# Changes to a nanobody against an Enterococcus ArsC/Spx/MgsR family protein

The target was an ArsC/Spx/MgsR family protein from an unclassified Enterococcus.

Target sequence: MLTVYSSQNCTSSIKTKRWLEKNNVDFIEKSIAPQSMKSKDIKLLLRMIEDGPSELLNIYYKNIYCEFINHLNINELKFFLNDKPYVIQTPILVDEFRIVTGYNEFELLRFLPKRIERFDLASI

Starting nanobody, numbered sequentially along the chain: QVQLQESGGGLVQAGGSLRLSCAASGNISSSYLRGWYRQAPGKEREFVAGIYWGLGGMADSVKGRFTISRDNAKNTVYLQMNSLKPEDTAVYYCAAGAGYPPDLYWGQGTQVTVSS

Here is the predicted structure of the unmutated complex.
């Protein structure tokens, strides 16, 4: 099940939700706001990212916070992100297989049902 | 506008201790991330430690030897450096990063030299 973490007044979040709706992709929306993120949200995101929590940062904040947040434990990270939710790049799209941050139509194609080519082994 | 002033650098023998201070002036918020970076000759600047409220992040190379702390009344951040090694020799820079709008400020640096 696709989860979309979005923030208020974020154009990229709005565009992403509209694209998913237009393409009939079901999703659960979760809001990113002060104190909105639970331990289970942090654990899910950390499981899906490859290079550490700094992957979640908006590009404008990476040079300030990247090294610091990559050295926090999970409880400290939860506190930091809930105190400064605006540093997070929204939207965040996550399902069982992948995570994508920001609005990018090419990345969004990854959330469509996998297309089976008409020439698969079973079709001949 | 934020201005940062480091102090406390110097020459020390291996195994010794130093305490760096970073006093901030100007319009600094308690929500600023405060930290220390260092740069050895011929190397890139690297993260040492950061402090945000009660959260302290430390580079692995200094964990257990260095401690970061702050005194909000003096608007000053401290780096206590214990069990110093020759590889800790560098210019140490304090930094302050603001959240909104994003601002990043640096001090002028203070030399720390650890002799064998």
């Amino acid at each position: 099940m696709l989860t979309v973490y979005s923030s208020q007044n974020c154009t990229s979040s709005i565009k992403t939700k509209r694209w998913l709706e237009k393409n009939n992709v079901d999703f659960i929306e979760k809001s990113i706001a002060p104190q909105s993120m639970k331990s289970k949200d942090i654990k899910l995101l950390l499981r899906m990212i490859e290079d550490g929590p700094s992957e979640l940062l908006n590009i404008y904040y990476k040079n300030i916070y990247c090294e610091f947040i990559n050295h926090l434990n999970i409880n400290e990270l939860k506190f930091f992100l809930n105190d400064k939710p605006y540093v997070i790049q929204t939207p965040i799209l996550v399902d069982e297989f992948r995570i994508v941050t920001g609005y990018n139509e090419f990345e969004l194609l990854r959330f469509l049902p996998k297309r089976i080519e008409r020439f698969d082994l079973a079709s001949i | 506008q934020v201005q940062l002033q480091e102090s406390g650098g110097g020459l020390v023998q291996a195994g010794g201790s130093l305490r760096l201070s970073c006093a901030a002036s100007g319009n600094i918020s308690s929500s600023y991330l405060r930290g220390w970076y260092r740069q050895a000759p011929g190397k890139e600047r690297e993260f040492v430690a950061g402090i945000y409220w009660g959260l302290g992040g430390m580079a692995d190379s200094v964990k257990g030897r260095f401690t970061i702390s702050r005194d909000n009344a003096k608007n000053t951040v401290y780096l206590q450096m214990n069990s110093l090694k020759p590889e800790d020799t560098a210019v140490y820079y304090c930094a302050a990063g603001a959240g909104y709008p994003p601002d990043l400020y640096w001090g002028q640096g203070t030399q720390v030299t650890v002799s064998s």

Every structure and outcome here was a computed view of the interface, not a laboratory measurement.

## 1. Gly56→Tyr and Gly57→Trp

Judged against the starting design, the first reference, the variant with Gly56→Tyr and Gly57→Trp in CDR2 had a far looser predicted hold. Both glycines had grazed target Phe68, and the variant could not be placed reliably. Two aromatic rings probably needed more room than was available.

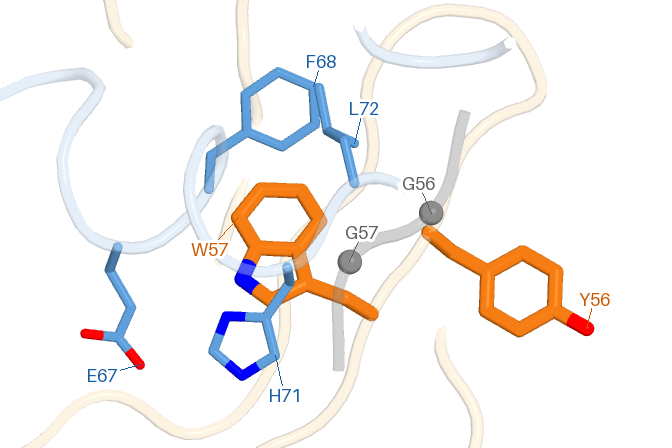
Gly56→Tyr and Gly57→Trp, old side chains gray and new ones orange, with target Glu67, Phe68, His71 and Leu72 in blue. Only one of the repeated predictions is pictured each time, with dashes for its possible hydrogen bonds; the text goes by what most predictions agree on, which may be fewer bonds.

## 2. Leu33→Phe and Ala98→Val

Under Leu33→Phe in CDR1 and Ala98→Val in CDR3, predicted binding was worse. Phe33 kept leucine's packing against target Tyr65 and Phe68 but lost Ile64, while Val98 gave up alanine's light contacts. Binder Gly99 also lost its backbone hydrogen bond to target Tyr61. Neither change could be blamed alone.

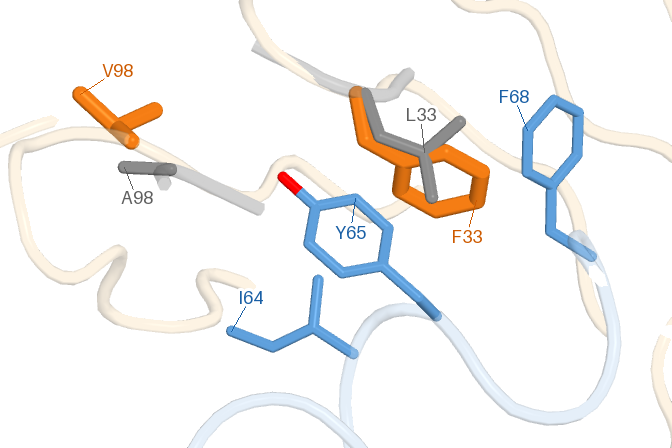
Leu33→Phe and Ala98→Val with target Ile64, Tyr65 and Phe68.

## 3. Gly57→Ala

Gly57→Ala in CDR2 stabilized the modelled complex and gave the new reference. Where glycine had only brushed target Phe68 and His71, alanine packed against both. Its methyl group apparently filled a small space beside the rings, outweighing packing lost elsewhere with target Ile64 and Leu72.

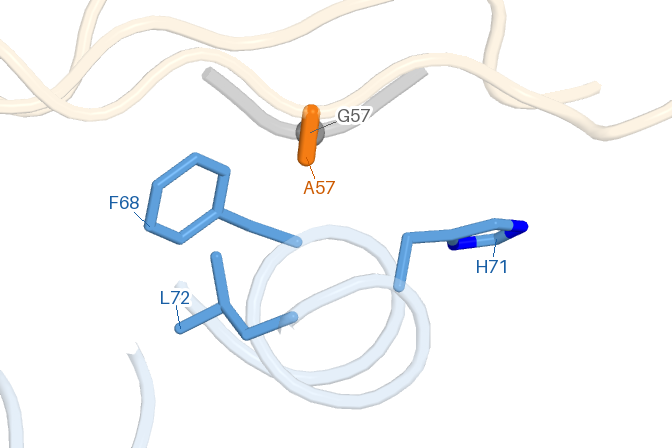
Gly57→Ala with target Phe68, His71 and Leu72.

## 4. Gly97→Ile and Asp103→Glu

Against the reference, Gly97→Ile with Asp103→Glu in CDR3 likely lost on predicted binding. Ile97 turned faint contacts with target Ile64 and Tyr65 into packing, and binder position 103 skimmed target Tyr60 instead of Ile64. The loop traded a backbone hydrogen bond to target Tyr61 for one to Tyr60, perhaps reflecting an unfavorable shift.

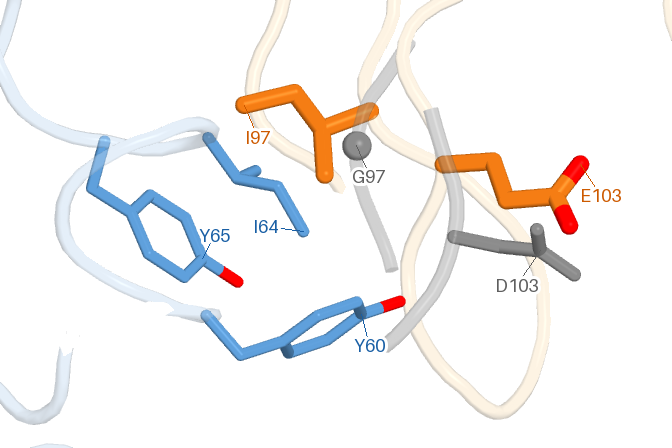
Gly97→Ile and Asp103→Glu with target Tyr60, Ile64 and Tyr65.

## 5. Tyr52→Leu and Gly56→Leu

With Tyr52→Leu and Gly56→Leu in CDR2, the predicted hold was about as firm as that of the reference, which stayed in place. Leu52 still met target Phe68 and Phe80 but lacked tyrosine's wider reach and hydrogen bond to Asp83. Leu56 merely grazed target Leu72. New packing elsewhere, including binder Trp53 against target Asp83, may have compensated.

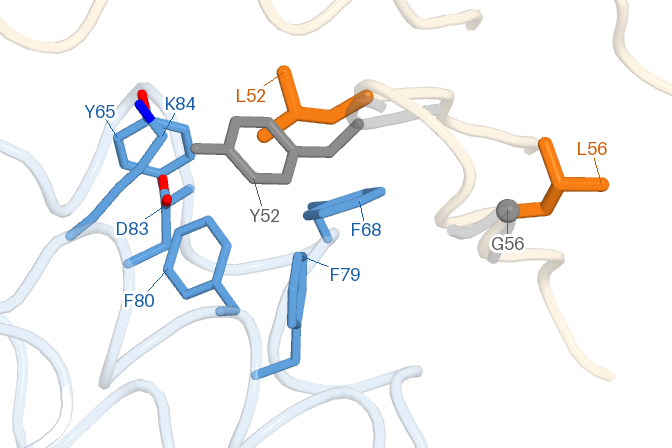
Tyr52→Leu and Gly56→Leu with target Phe68, Phe79, Phe80, Asp83 and Lys84.

## 6. Met58→His and Gly99→Ile

Under Met58→His in CDR2 and Gly99→Ile in CDR3, predicted binding was essentially unaffected, and neither was kept. Histidine, like methionine, scarcely reached target His71. Ile99 forfeited the backbone hydrogen bond to target Tyr61, a loss possibly offset by binder Trp53 hydrogen bonding to target Asp83 and binder Leu104 packing against target Ile64.

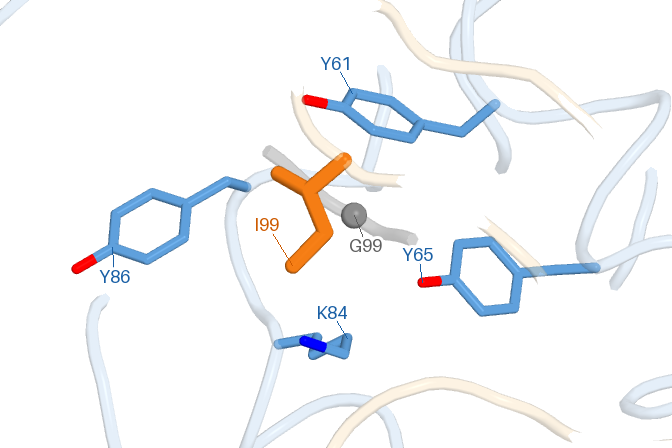
Gly99→Ile with target Tyr61, Tyr65, Lys84 and Tyr86.

## 7. Gly50→Pro and Ala57→Val

Gly50→Pro with Ala57→Val, both in CDR2, greatly destabilized the modelled complex, leaving no dependable arrangement. Gly50 had lain lightly against target Phe68, and Ala57 against Phe68 and His71 more closely. Proline may have distorted the backbone, or branched valine may have overfilled the space that suited alanine.

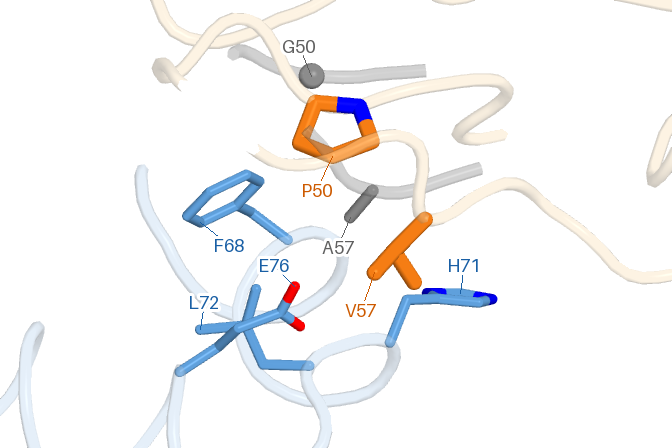
Gly50→Pro and Ala57→Val, laid onto the earlier design's pose, with target Phe68, His71, Leu72 and Glu76.

## 8. Gly50→Asp and Ala98→Lys

Against the reference, Gly50→Asp in CDR2 with Ala98→Lys in CDR3 likely lost heavily on predicted binding. No convincing complex emerged. The original residues had bordered target Phe68, Ile64 and Tyr65, a largely nonpolar surface where burying either charge would plausibly be costly.

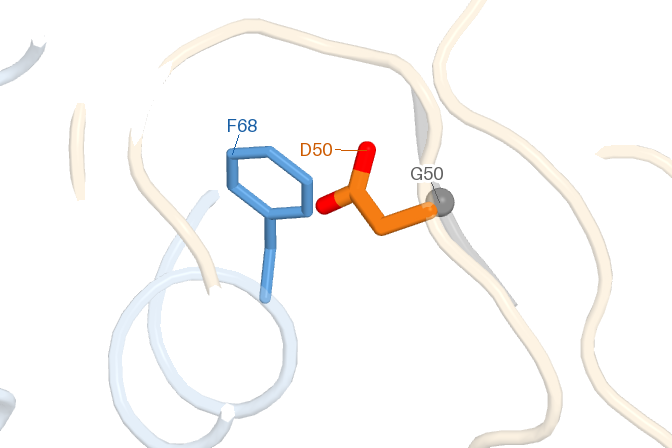
Gly50→Asp, laid onto the earlier design's pose, with target Phe68.

## 9. Ile51→Pro and Gly97→Tyr

The variant with Ile51→Pro in CDR2 and Gly97→Tyr in CDR3 had a far looser predicted hold than the reference. Ile51 had only skimmed target Phe68, and Gly97 target Ile64 and Tyr65. The variant's placement was too uncertain to define contacts. Proline, lacking an amide hydrogen, may have disrupted the strand, or tyrosine may have crowded the interface.

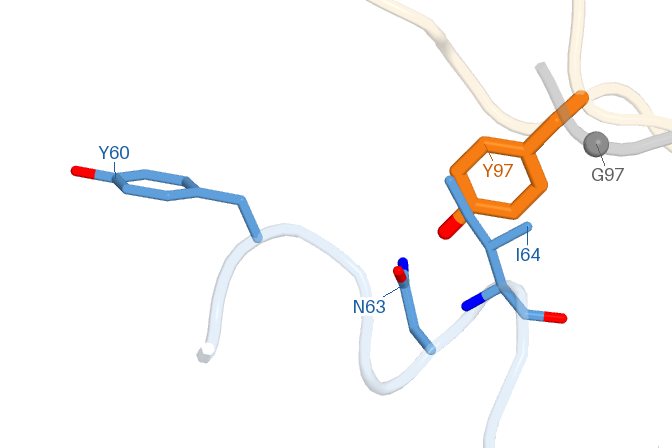
Gly97→Tyr, laid onto the earlier design's pose, with target Tyr60, Asn63 and Ile64.

## 10. Tyr52→Pro

Under Tyr52→Pro alone, predicted binding was far worse, with no trustworthy pose. This CDR2 tyrosine had packed against target Phe68, Phe79, Phe80, Asp83 and Lys84 and hydrogen bonded to Asp83. Since leucine had been tolerated in step 5, proline probably hurt through its backbone constraint and short reach, beyond simply removing the aromatic ring.

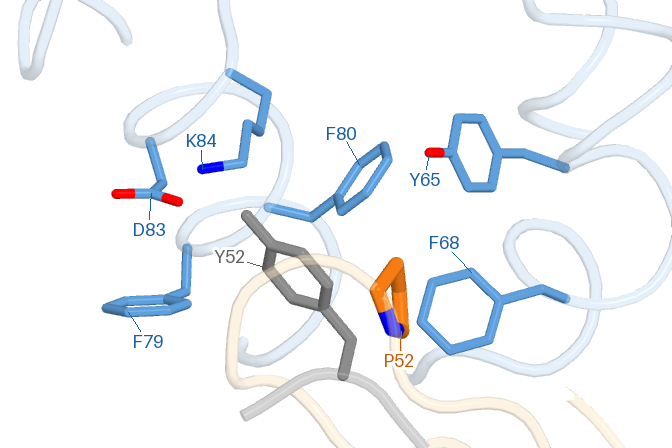
Tyr52→Pro with target Phe68, Phe79, Phe80, Asp83 and Lys84.

## 11. Leu33→Tyr and Trp53→Ser

Leu33→Tyr in CDR1 with Trp53→Ser in CDR2 stabilized the modelled complex, and both entered the reference. Tyr33 added target Ile64 to leucine's partners, Tyr65 and Phe68. Ser53 made no lasting contact, but tryptophan had only brushed target Phe79 and Asp83.

Binder Pro102 and Leu104 also closed onto target Ile64, although binder Gly99 lost its hydrogen bond. Better enclosure of that hydrophobic side chain was a plausible explanation, but the credit belonged to the pair of changes.

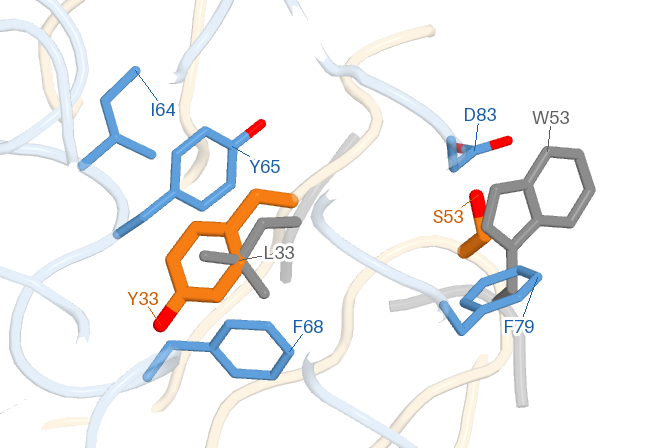
Leu33→Tyr and Trp53→Ser with target Ile64, Tyr65, Phe68, Phe79 and Asp83.

## 12. Tyr32→Asp and Met58→Tyr

Against the reference, Tyr32→Asp in CDR1 with Met58→Tyr in CDR2 likely won on predicted binding, and both were carried forward. Tyr32 had rested against target Lys84, whereas Asp32 formed a salt bridge with it. Tyr58 stayed as marginal to target His71 as methionine. Charge pairing was the visible gain, though its effect was not isolated.

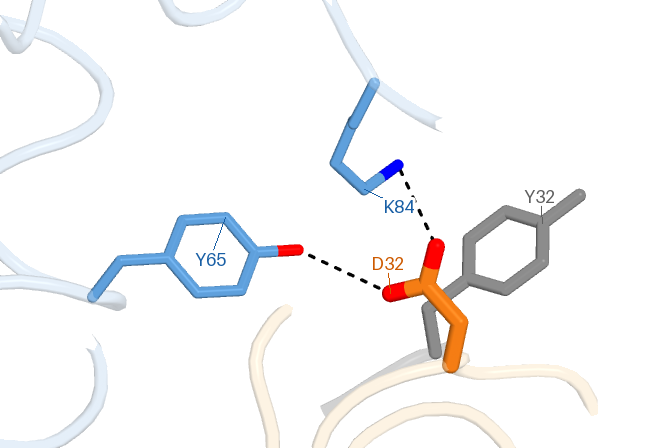
Tyr32→Asp with target Tyr65 and Lys84.

## 13. Gly54→Val and Pro102→Thr

Gly54→Val in CDR2 with Pro102→Thr in CDR3 destabilized the modelled complex. Binder position 54 had no consistent target contact in either form. Pro102 had nestled against target Tyr60, Tyr61 and Ile64, but threonine only grazed the last two. Losing the nonpolar ring may have outweighed contacts gained elsewhere.

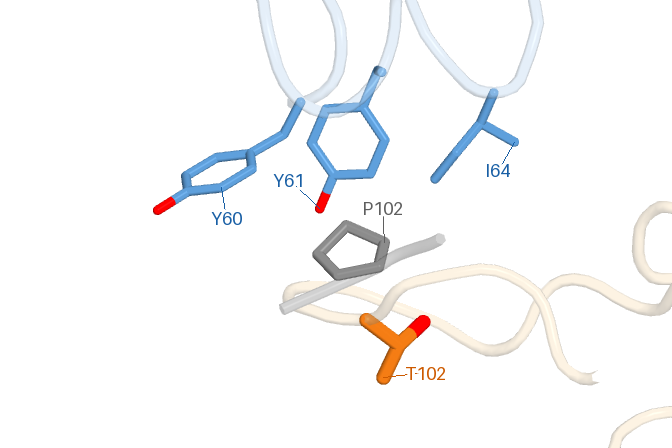
Pro102→Thr with target Tyr60, Tyr61 and Ile64.

## 14. Gly99→Glu

With Gly99→Glu in CDR3, the predicted hold was neither clearly firmer nor looser, so the reference stood. Glycine had by then no steady contact, while glutamate hydrogen bonded to target Tyr61 and formed a salt bridge with Lys84. The cost of desolvating it, and lost packing between binder Pro102 and target Ile64, may have cancelled those gains.

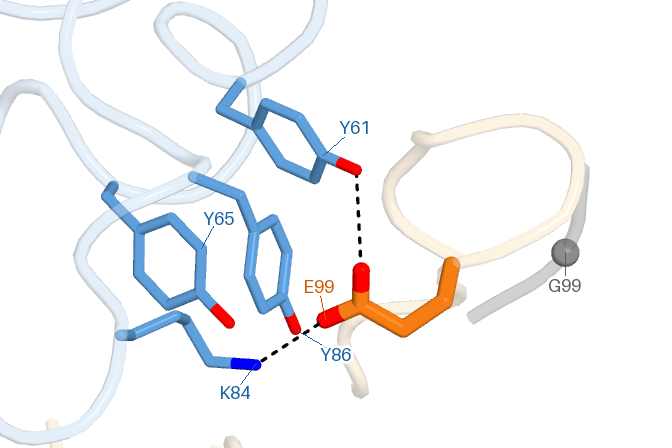
Gly99→Glu, the old binder laid onto the new pose, with target Tyr61, Tyr65, Lys84 and Tyr86.

## 15. Gly56→Thr and Pro102→Thr

Under Gly56→Thr in CDR2 and Pro102→Thr in CDR3, predicted binding was worse. Thr56 exchanged a glancing contact with target Glu76 for others with Phe68 and Leu72. Thr102 again failed to reproduce proline's packing, and binder Asp32 lost its salt bridge. The repeated decline pointed toward Pro102→Thr, though it was never tried alone.

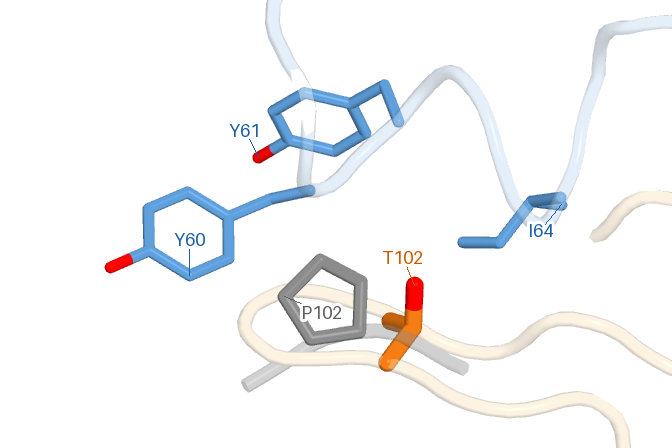
Pro102→Thr with target Tyr60, Tyr61 and Ile64.

## 16. Asp32→Ile and Gly50→Tyr

Asp32→Ile in CDR1 with Gly50→Tyr in CDR2 severely destabilized the modelled complex, and no credible pose remained. Isoleucine removed the charge that had paired with target Lys84, while tyrosine added bulk beside target Phe68. Together with steps 7 and 8, this suggested that binder position 50 had little room for a side chain.

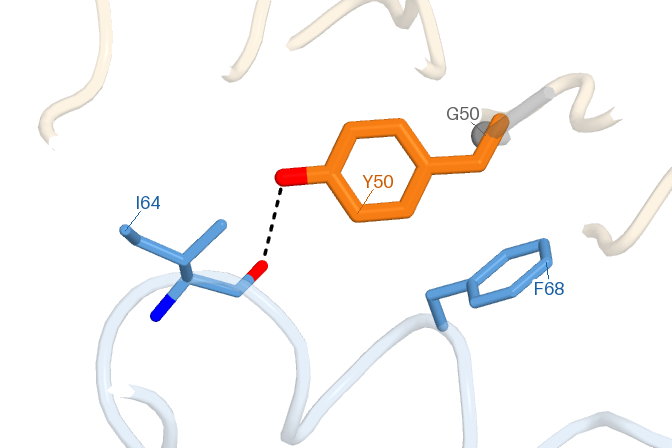
Gly50→Tyr with target Ile64 and Phe68.

## 17. Gly97→Ile and Leu104→Trp

Against the reference, Gly97→Ile with Leu104→Trp in CDR3 likely lost by a wide margin on predicted binding. Ile97 again gained packing with target Ile64 and Tyr65, and Trp104 met Ile64 as leucine had. However, binder Asp32 lost its salt bridge, and binder Tyr33 and Tyr52 stopped packing against target Ile64 and Asp83, respectively. The added bulk may have displaced the other loops.

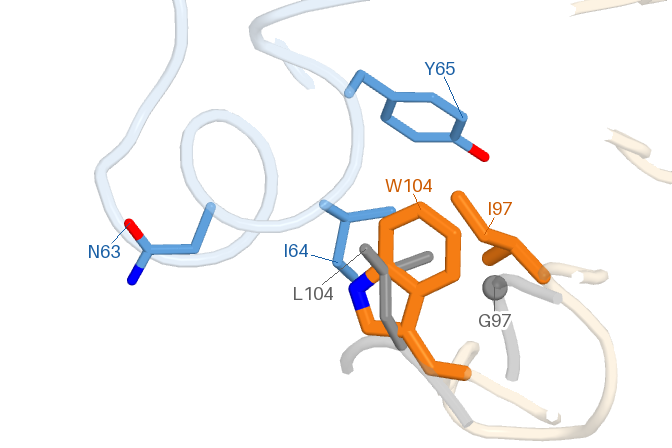
Gly97→Ile and Leu104→Trp with target Asn63, Ile64 and Tyr65.

## What the predictions favored

The best design was the reference from step 12, carrying Tyr32→Asp, Leu33→Tyr, Trp53→Ser, Gly57→Ala and Met58→Tyr. Its predicted binding was far better than the starting design's, and its interface was modelled with confidence.

Final sequence: QVQLQESGGGLVQAGGSLRLSCAASGNISSSDYRGWYRQAPGKEREFVAGIYSGLGAYADSVKGRFTISRDNAKNTVYLQMNSLKPEDTAVYYCAAGAGYPPDLYWGQGTQVTVSS

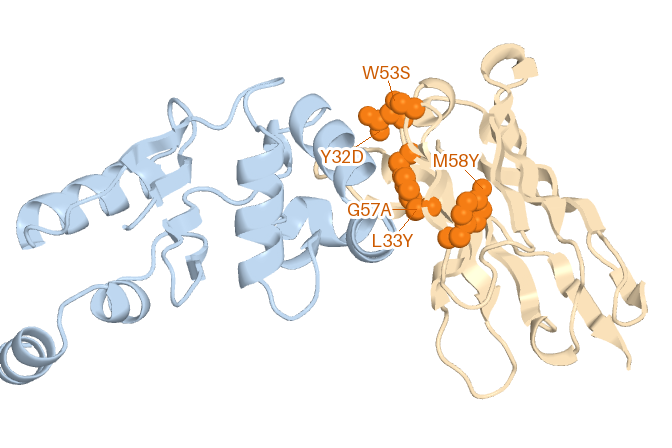
The whole final complex, target pale blue and binder pale orange, with side chains that differ from the start as orange spheres.

The predictions favored close nonpolar packing over the target's helical surface around Ile64 and Phe68. Binder Tyr33 spanned both, while framework Phe47, Leu55 and the small Ala57 gathered around target Phe68. In CDR3, Pro102 and Leu104 covered target Ile64, with the proline also reaching Tyr60 and Tyr61. Polar recognition came from acidic binder Asp32 opposite target Lys84 and from binder Tyr52, which combined aromatic packing with a hydrogen bond to target Asp83, although leucine was tolerated there in one pairing.

The predictions disfavored proline at binder position 52. On the weaker evidence of paired changes, they also disfavored replacing Gly50, Ala98 or Pro102, enlarging Gly97, and going beyond alanine at position 57. Above all, they favored side chains that fitted the available space while preserving the main contacts of the other loops.